Researcher: A tryptophan shares this site with several histidines. The target is a DinB superfamily protein from Flavobacteriales, possibly one domain of it, and the binder is an 88-residue minibinder.

Target: MNSTIILQHLNETRRRSILLWKSVPEEHLLWRPDTEAMNFLEIVRHVVGADHGWLKILQGENMRNYSSPFTNRAFSTVEDELKFAAPFRAEFLDYIQNLQGQELLKKDLAHPGVAELKIRGEYILRTAYHEAVHAGQFLNYMRQLNIDRPNIWD

Starting binder: GASFSPFLRLFMFFVWLFPDFEDLLRFLKVNGFSLEELLEETSEAIRQLRSALENGEGESPSSEFTESELERGLAAAERFYDFLERKR

The two are predicted to dock like this:
């Protein structure tokens, strides 16, 4: 198992997400389809903030008292969210880059369900899956608002 | 405000990272929460969220959560509480 392929996948997923995020006109960033949905900017923070939470889980920390550094900030622009998130993304990717190939196959992460441990590499790939679900959410929102959507299929 | 419990902060962050409440419950149990504790903490979180919305806290620029986040959090907490009751 090679972390290089995983890192390439994570980086391509984020590149495509950023293309979508930057394509939303500023006047639409607070739009959401209903009161139970995230708006565009909340989704951006949710995705980029998840890197910090995922890293703590991957490092085996007890999450009972977890507090996100992302929740103490006013919302402004996509660029502000990316600037704030940059060191956390870097930490997350650095952790993955330093994993040995055999470590990616270890069943050593506690995840939902007390008796079942998760393969570390699968858990990492799940972070990209989660991000891609929100990319789909962005595409749908943009379609509803008739916002031109960039090519994310390259 | 400073009135938000640690559990409420944890809940607001993680409720949207799992595909359903079964996964969220398993995550919380692995991290040391009992079902009865979760019922208590979720009930308190609901009170905190309702109070914040009633007081307009989500409209303050210094607020930890926006009105949108508080509204979504309250709806999710109410549904999670109902889910937990069915598990009792």
């Amino acid at each position: 198992m090679n972390s290089t392929i995983i890192l390439q996948h994570l980086n391509e997923t984020r590149r495509r997400s950023i293309l979508l995020w930057k394509s939303v006109p500023e006047e639409h960033l607070l739009w959401r389809p209903d009161t139970e949905a995230m708006n565009f900017l909340e989704i951006v923070r949710h995705v980029v903030g998840a890197d910090h939470g995922w890293l703590k889980i991957l490092q085996g920390e007890n999450m009972r008292n977890y507090s996100s550094p992302f929740t103490n900030r006013a919302f402004s622009t996509v660029e502000d969210e990316l600037k704030f998130a940059a060191p956390f993304r870097a930490e997350f990717l650095d952790y993955i880059q330093n994993l040995q190939g055999q470590e990616l196959l270890k069943k050593d992460l506690a995840h939902p369900g007390v008796a079942e441990l998760k393969i570390r590499g699968e858990y990492i790939l799940r972070t990209a899956y989660h991000e891609a679900v929100h990319a789909g959410q962005f595409l749908n929102y943009m379609r509803q608002l008739n916002i031109d959507r960039p090519n994310i299929w390259d | 405000g400073a009135s938000f419990s640690p559990f409420l902060r944890l809940f607001m962050f993680f409720v949207w990272l799992f595909p359903d409440f079964e996964d969220l419950l398993r995550f919380l149990k692995v991290n040391g929460f009992s079902l009865e504790e979760l019922l208590e903490e979720t009930s308190e979180a609901i009170r905190q969220l309702r109070s914040a919305l009633e007081n307009g806290e989500g409209e303050s620029p210094s607020s930890e959560f926006t009105e949108s986040e508080l509204e979504r959090g309250l709806a999710a907490a109410e549904r999670f509480y109902d889910f937990l009751e069915r598990k009792r």

Modeller: That is target Trp54, which meets the binder's first helix. Every structure and binding outcome here is computed, not measured.

Researcher: Is Asn31Leu/Glu64His/Glu69Leu an improvement on the starting design?

Modeller: No, it is a large predicted step backward, with no reliable pose. Leucine cannot make binder Asn31's hydrogen bond to the target's Met63 backbone. Binder Glu64's bond to target Thr71 and Glu69's contact with target Phe75 are also at stake, so the cause is unclear.

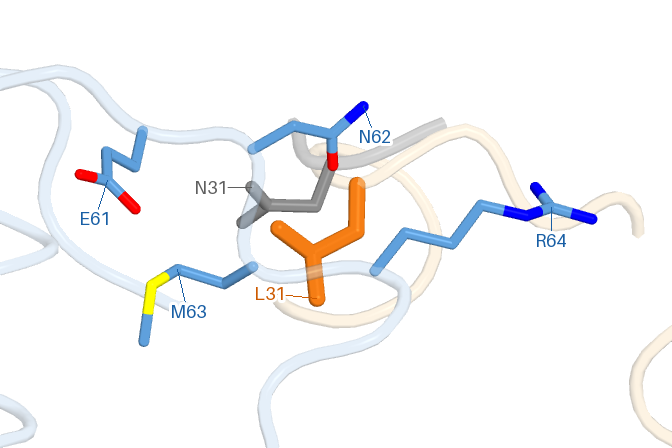
Asn31Leu near target Met63 and Arg64, with the old side chain gray, the new one orange and target residues blue. Each close-up shows one of several predicted models, with close polar atoms joined by dashes; a bond that most other predictions lack is treated as absent in the text.

Researcher: Is Phe13His/Leu17Met/Arg72Val bad news?

Modeller: Yes, predicted binding suffers badly, and the placement is uncertain. Three contact points change together: Phe13 over target Gly49 and Gly53, Leu17 against target Trp54, and Arg72 paired with target Glu42.

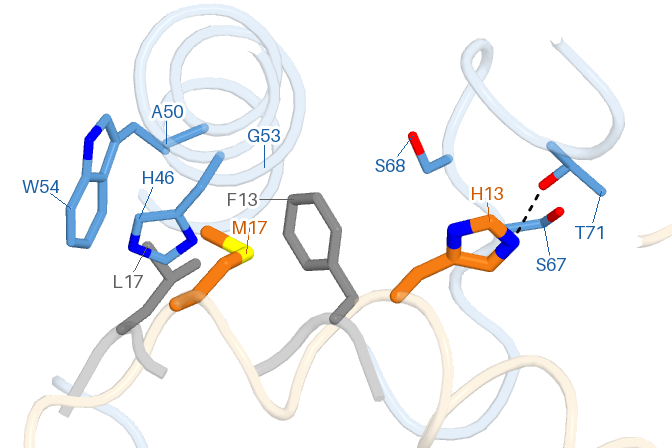
Phe13His and Leu17Met near target His46, Gly53 and Trp54.

Researcher: Does Asp23Glu/Arg26Gly/Glu64Ala weaken or strengthen the grip?

Modeller: It strengthens the predicted grip, and this becomes the working design. On the second helix, Asp23 only brushes target Pro112 and Arg126, while the longer glutamate rests on the proline and forms a salt bridge with the arginine. Position 26 stays marginal, and Ala64 gives up the bond to target Thr71. The bridge plausibly helps, though no mutation is isolated.

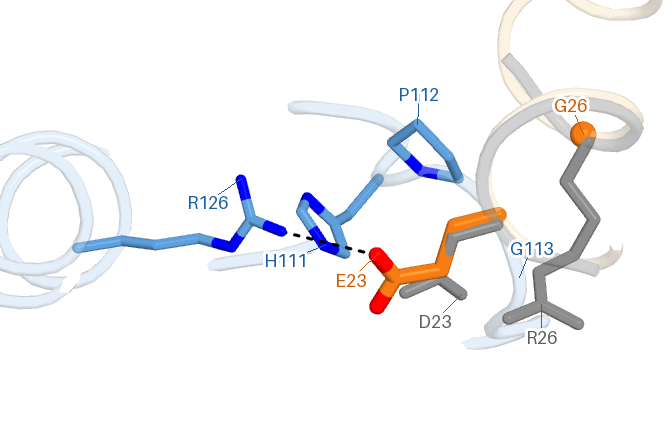
Asp23Glu and Arg26Gly near target Pro112 and Arg126.

Researcher: Ser63Ala: keep, cut or indifferent?

Modeller: Indifferent; predicted binding is flat, so serine stays. This loop residue only grazes target Asn72, and alanine makes no lasting contact, suggesting the hydroxyl contributes little.

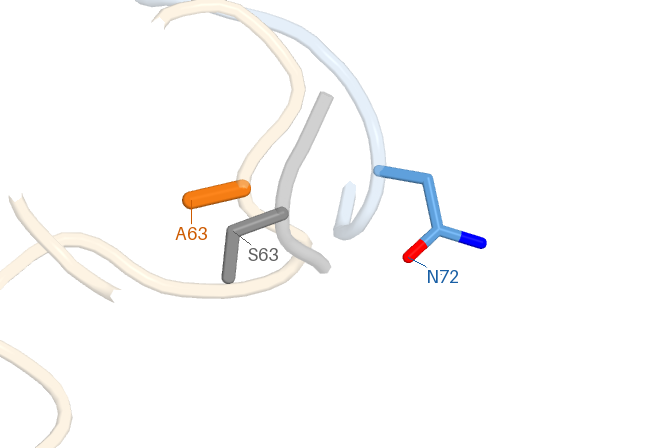
Ser63Ala near target Asn72.

Researcher: Does Phe13His alone improve on the working design?

Modeller: No, it is predicted to be on par and is not adopted. Histidine keeps target Tyr66 and Ser68 but leaves Gly49 and Gly53. Binder Phe14 picks up target Gly53, perhaps compensating.

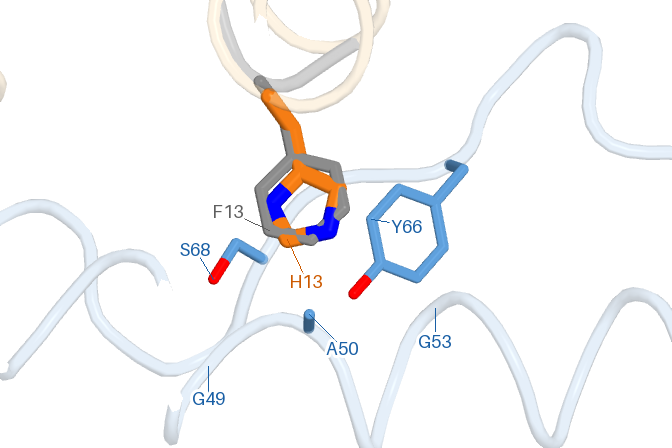
Phe13His near target Gly49, Gly53 and Tyr66.

Researcher: Is Phe13Glu/Ser62Ala/Ser63Tyr bad news?

Modeller: Yes, predicted binding drops sharply. Of the ring's partners, Glu13 retains only target Ser68, while Ala62 grazes target Asn72 and Tyr63 gains a backbone hydrogen bond to it. A carboxylate probably covers the glycine patch poorly, though the loop mutations may contribute.

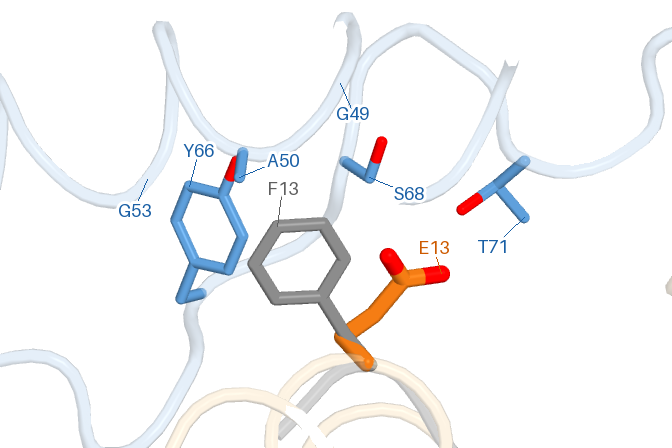
Phe13Glu near target Gly53, Tyr66 and Ser68.

Researcher: Does Glu69Asp weaken or strengthen the grip?

Modeller: It weakens the modelled grip. On the fourth helix, glutamate lies against target Phe75. The shorter aspartate loses that contact and sits near target Glu42, where like charges probably repel.

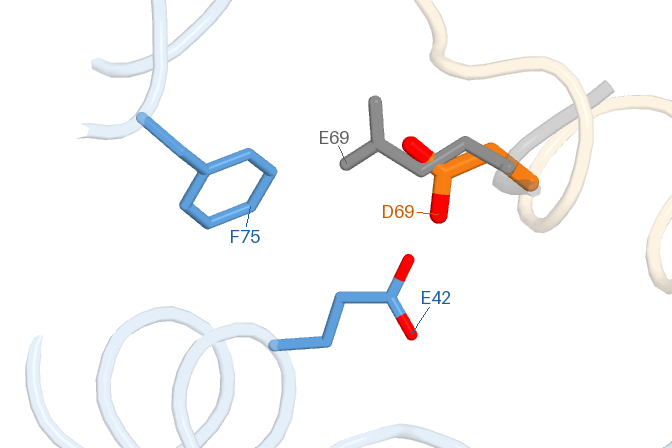
Glu69Asp near target Glu42 and Phe75.

Researcher: Your call on Leu10Val/Trp16Gly/Val30Ala?

Modeller: Keep; predicted binding improves, and all three enter the working design. Val10 still meets target Tyr66, trading Arg64 for Asn65. Gly16 gives up the tryptophan's contact with target Met38 and only skims His46 and His130, while Ala30 loses target Ala110. These contacts don't explain the gain.

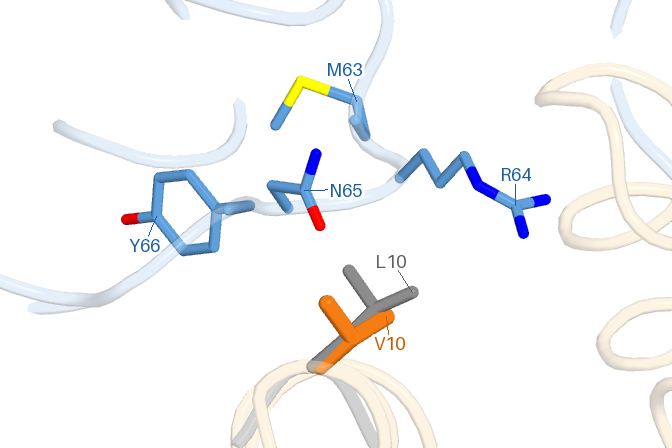
Leu10Val near target Arg64, Asn65 and Tyr66.

Researcher: Is Glu23Leu/Ala64Asn/Arg72Asp an improvement?

Modeller: No, it is predicted to be far worse, without a dependable pose. Leu23 cannot pair with target Arg126, and Asp72 would bring negative charge toward target Glu36 and Glu42. Either could hurt, as could replacing Ala64, whose backbone bonds to target Asn72.

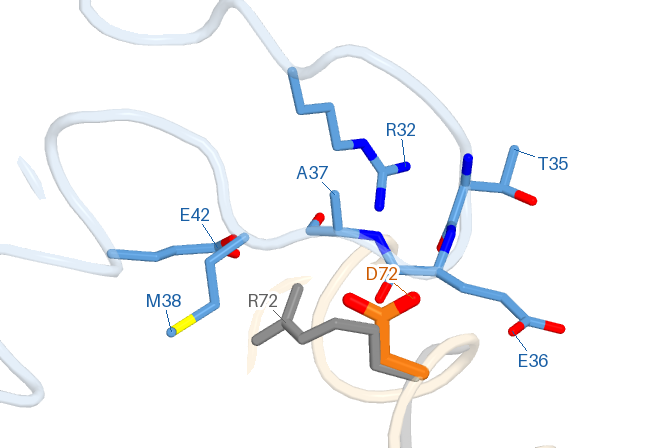
Arg72Asp laid onto the earlier design's pose, near target Glu36 and Glu42.

Researcher: Is Phe14Trp/Phe33Gln/Arg72Gln bad news?

Modeller: Yes, predicted binding falls steeply, and no clear pose emerges. Tryptophan may crowd the space Phe14 fills by target Met63 and Tyr66. The glutamines remove a ring from against target Arg64 and a salt bridge to target Glu42. Their effects can't be separated.

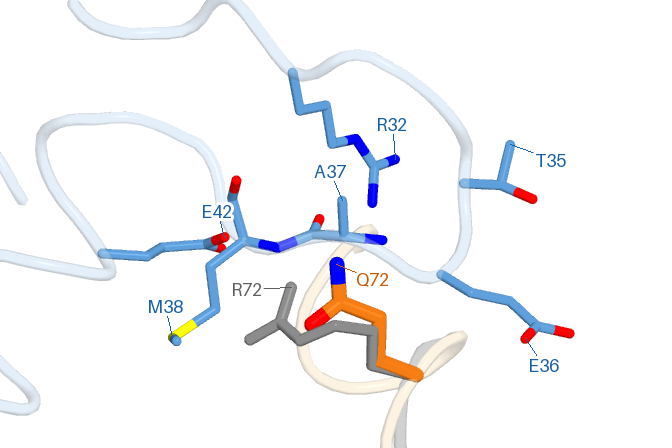
Arg72Gln laid onto the earlier design's pose, near target Arg32 and Glu42.

Researcher: Does Phe18Gln/Asn31Thr/Ser68Asp weaken or strengthen the grip?

Modeller: It greatly weakens the predicted grip, leaving the pose unresolved. Binder Phe18 normally touches target Pro112, and threonine may be too short for Asn31's bond to the target backbone. Binder Ser68 hydrogen-bonds to target Arg32 and Glu42; aspartate could suit the first but repel the second.

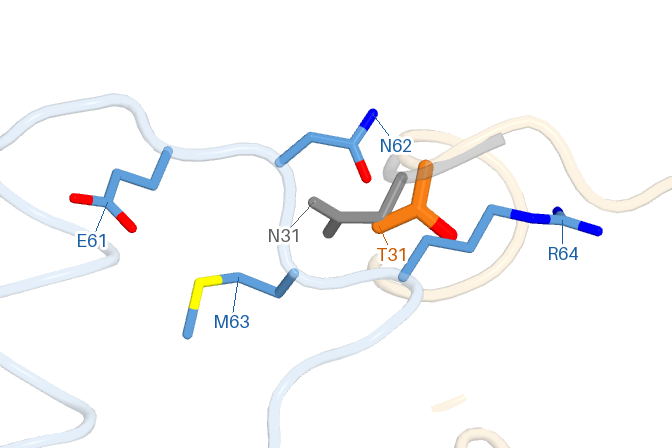
Asn31Thr laid onto the earlier design's pose, near target Met63 and Arg64.

Researcher: Phe13Tyr: keep, cut or indifferent?

Modeller: Cut; predicted binding worsens. Tyrosine keeps the ring's contacts and adds hydrogen bonds to the backbone of target Gly49 and Gly53, so the contacts don't explain the loss. Perhaps burying the hydroxyl costs more than those bonds repay.

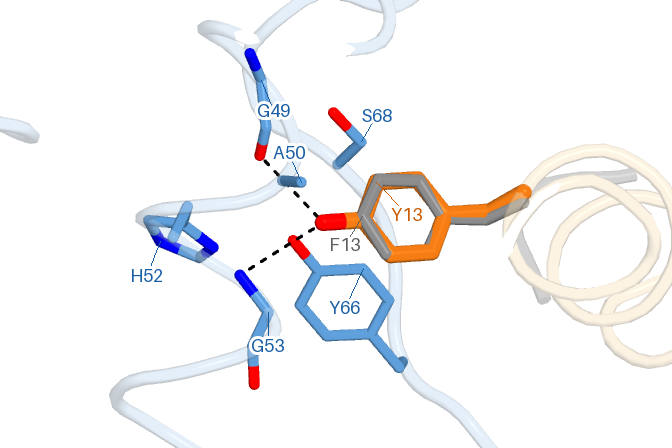
Phe13Tyr near target Gly49, Gly53 and Tyr66.

Researcher: Is Arg72Val alone an improvement?

Modeller: Yes, a predicted improvement, and it joins the working design. Valine keeps target Glu36 and Ala37, giving up Met38 and the Glu42 salt bridge, but removes a positive charge from beside target Arg32. Binder Leu17 also gains target Ala50 and a backbone bond to Arg126, and Phe18 reaches target Trp54. Less repulsion and bulk may let the binder settle better, a benefit the earlier three-mutation candidate hides.

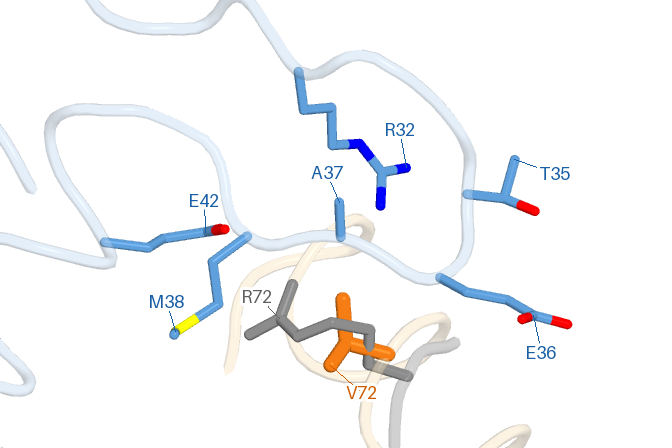
Arg72Val near target Arg32, Glu36, Ala37 and Glu42.

Researcher: Is Phe13Tyr/Leu24Val/Glu69Lys bad news?

Modeller: Yes, predicted binding suffers heavily, with no trustworthy pose. Tyr13 is already unfavorable alone, and Leu24 has no stable target contact but may support the fold. Lys69 might be expected to complement target Glu42, yet does not rescue this combination.

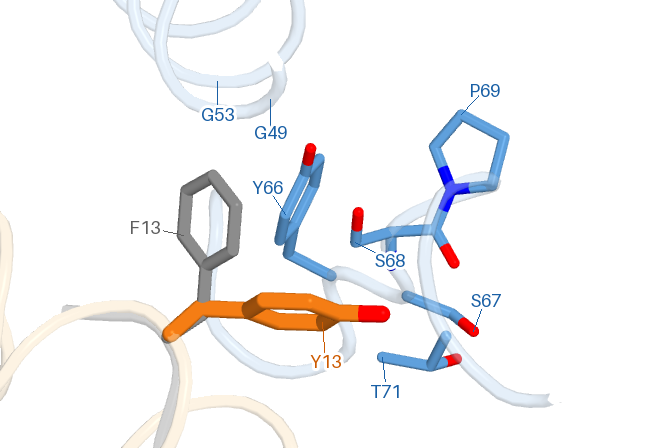
Phe13Tyr laid onto the earlier design's pose, near target Gly49, Gly53 and Tyr66.

Researcher: With Val72 present, does Glu69Asp weaken or strengthen the grip?

Modeller: It again weakens the predicted grip. Both acids sit near target Glu42, but only glutamate nestles against that residue and target Phe75. Aspartate seems to keep the repulsion without the packing.

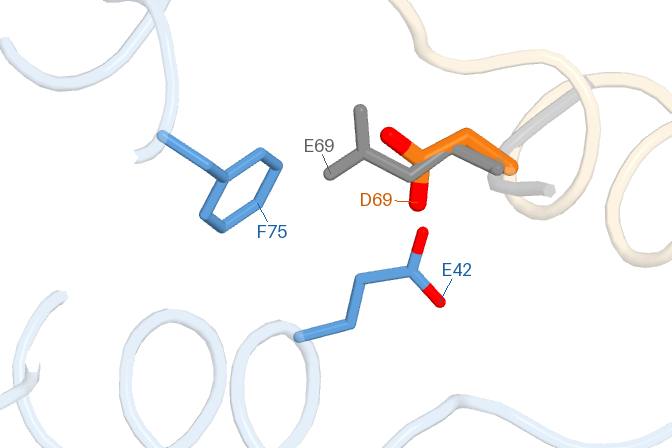
Glu69Asp near target Glu42 and Phe75.

Researcher: Your call on Phe18Met?

Modeller: Indifferent; computed binding is level, so phenylalanine stays. In the loop after the first helix, its ring meets target Trp54, Pro112 and Arg126. Methionine makes only glancing contacts, but binder Phe14 regains target Ile57, possibly offsetting the loss.

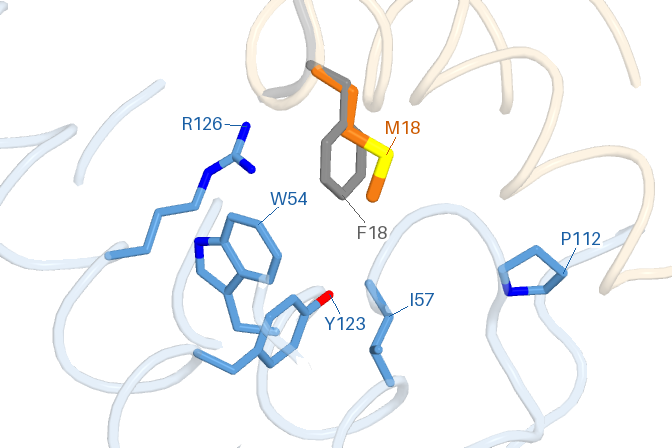
Phe18Met near target Trp54, Pro112 and Arg126.

Researcher: Is Leu17Ile an improvement?

Modeller: No, it is predicted to be on par, and leucine stays. Isoleucine holds target Ala50 and Trp54 while losing His46, His130 and the backbone bond to Arg126. Branched hydrophobic contact with the first pair may be enough.

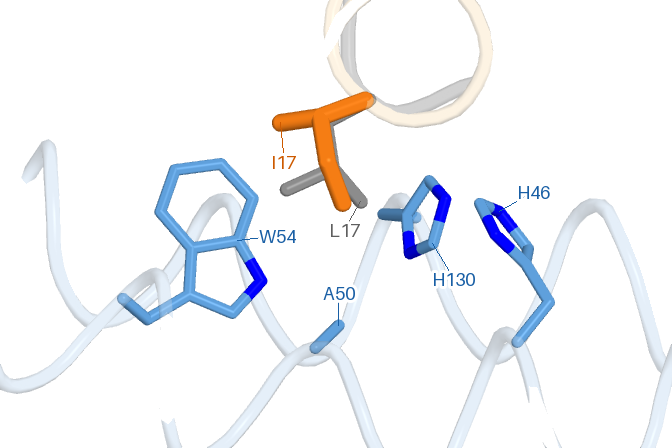
Leu17Ile near target His46, Ala50, Trp54 and His130.

Researcher: Is Leu17Met/Glu23Lys/Phe33Tyr bad news?

Modeller: Yes, predicted binding is far worse. Lys23 loses glutamate's contacts with target His111, Pro112 and Arg126, and binder Phe18 leaves target Trp54 and Pro112. Met17 keeps target His46, Ala50 and Trp54, and Tyr33 adds a bond to the target's Arg64 backbone. The charge reversal is the likeliest cause, though it is not isolated.

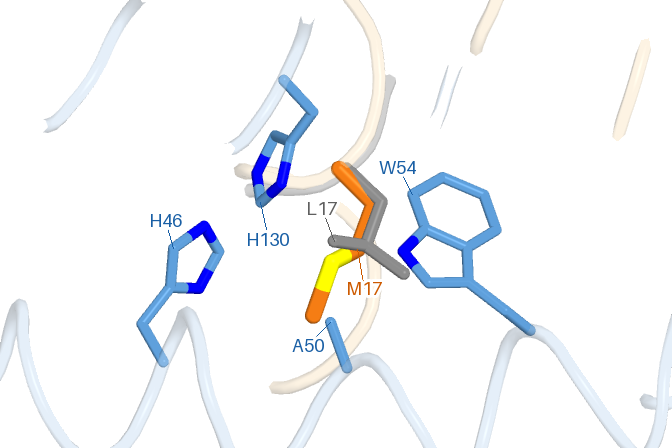
Leu17Met near target His46, Ala50, Trp54 and His130.

Researcher: Which design is best overall?

Modeller: The one carrying Leu10Val/Trp16Gly/Asp23Glu/Arg26Gly/Val30Ala/Glu64Ala/Arg72Val. It is predicted to bind far better than the start, with a confidently modelled interface.

Final binder: GASFSPFLRVFMFFVGLFPDFEELLGFLKANGFSLEELLEETSEAIRQLRSALENGEGESPSSAFTESELEVGLAAAERFYDFLERKR

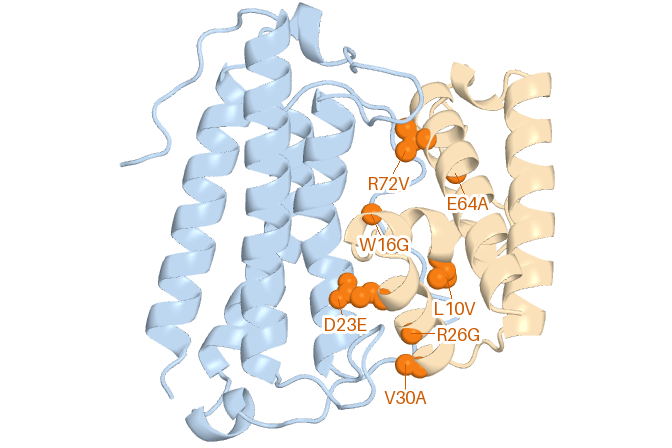
The final complex, with the target pale blue, the binder pale orange and side chains that differ from the start as orange spheres.

Researcher: What does this target want from a binder?

Modeller: The predictions favor a hydrophobic center: Phe13 over target Gly49 and Gly53, Phe14 and Phe27 against target Met63, and Leu17 and Phe18 at target Trp54. Histidine at binder position 13, isoleucine at 17 and methionine at 18 are each tolerated. Around that center, the best design has Glu23 pairing with target Arg126, Asn31 bonding to the target's Met63 backbone, and Ser68 bridging target Arg32 and Glu42. Small residues serve at binder positions 10, 16, 26, 30 and 64, though their merits are known only in groups.

Single mutations give the clearest guidance: the predictions favor compact, neutral valine over arginine at binder position 72, and disfavor tyrosine at 13 and aspartate at 69. On combined mutations alone, they also caution against an acid at 13 or losing the acid at 23.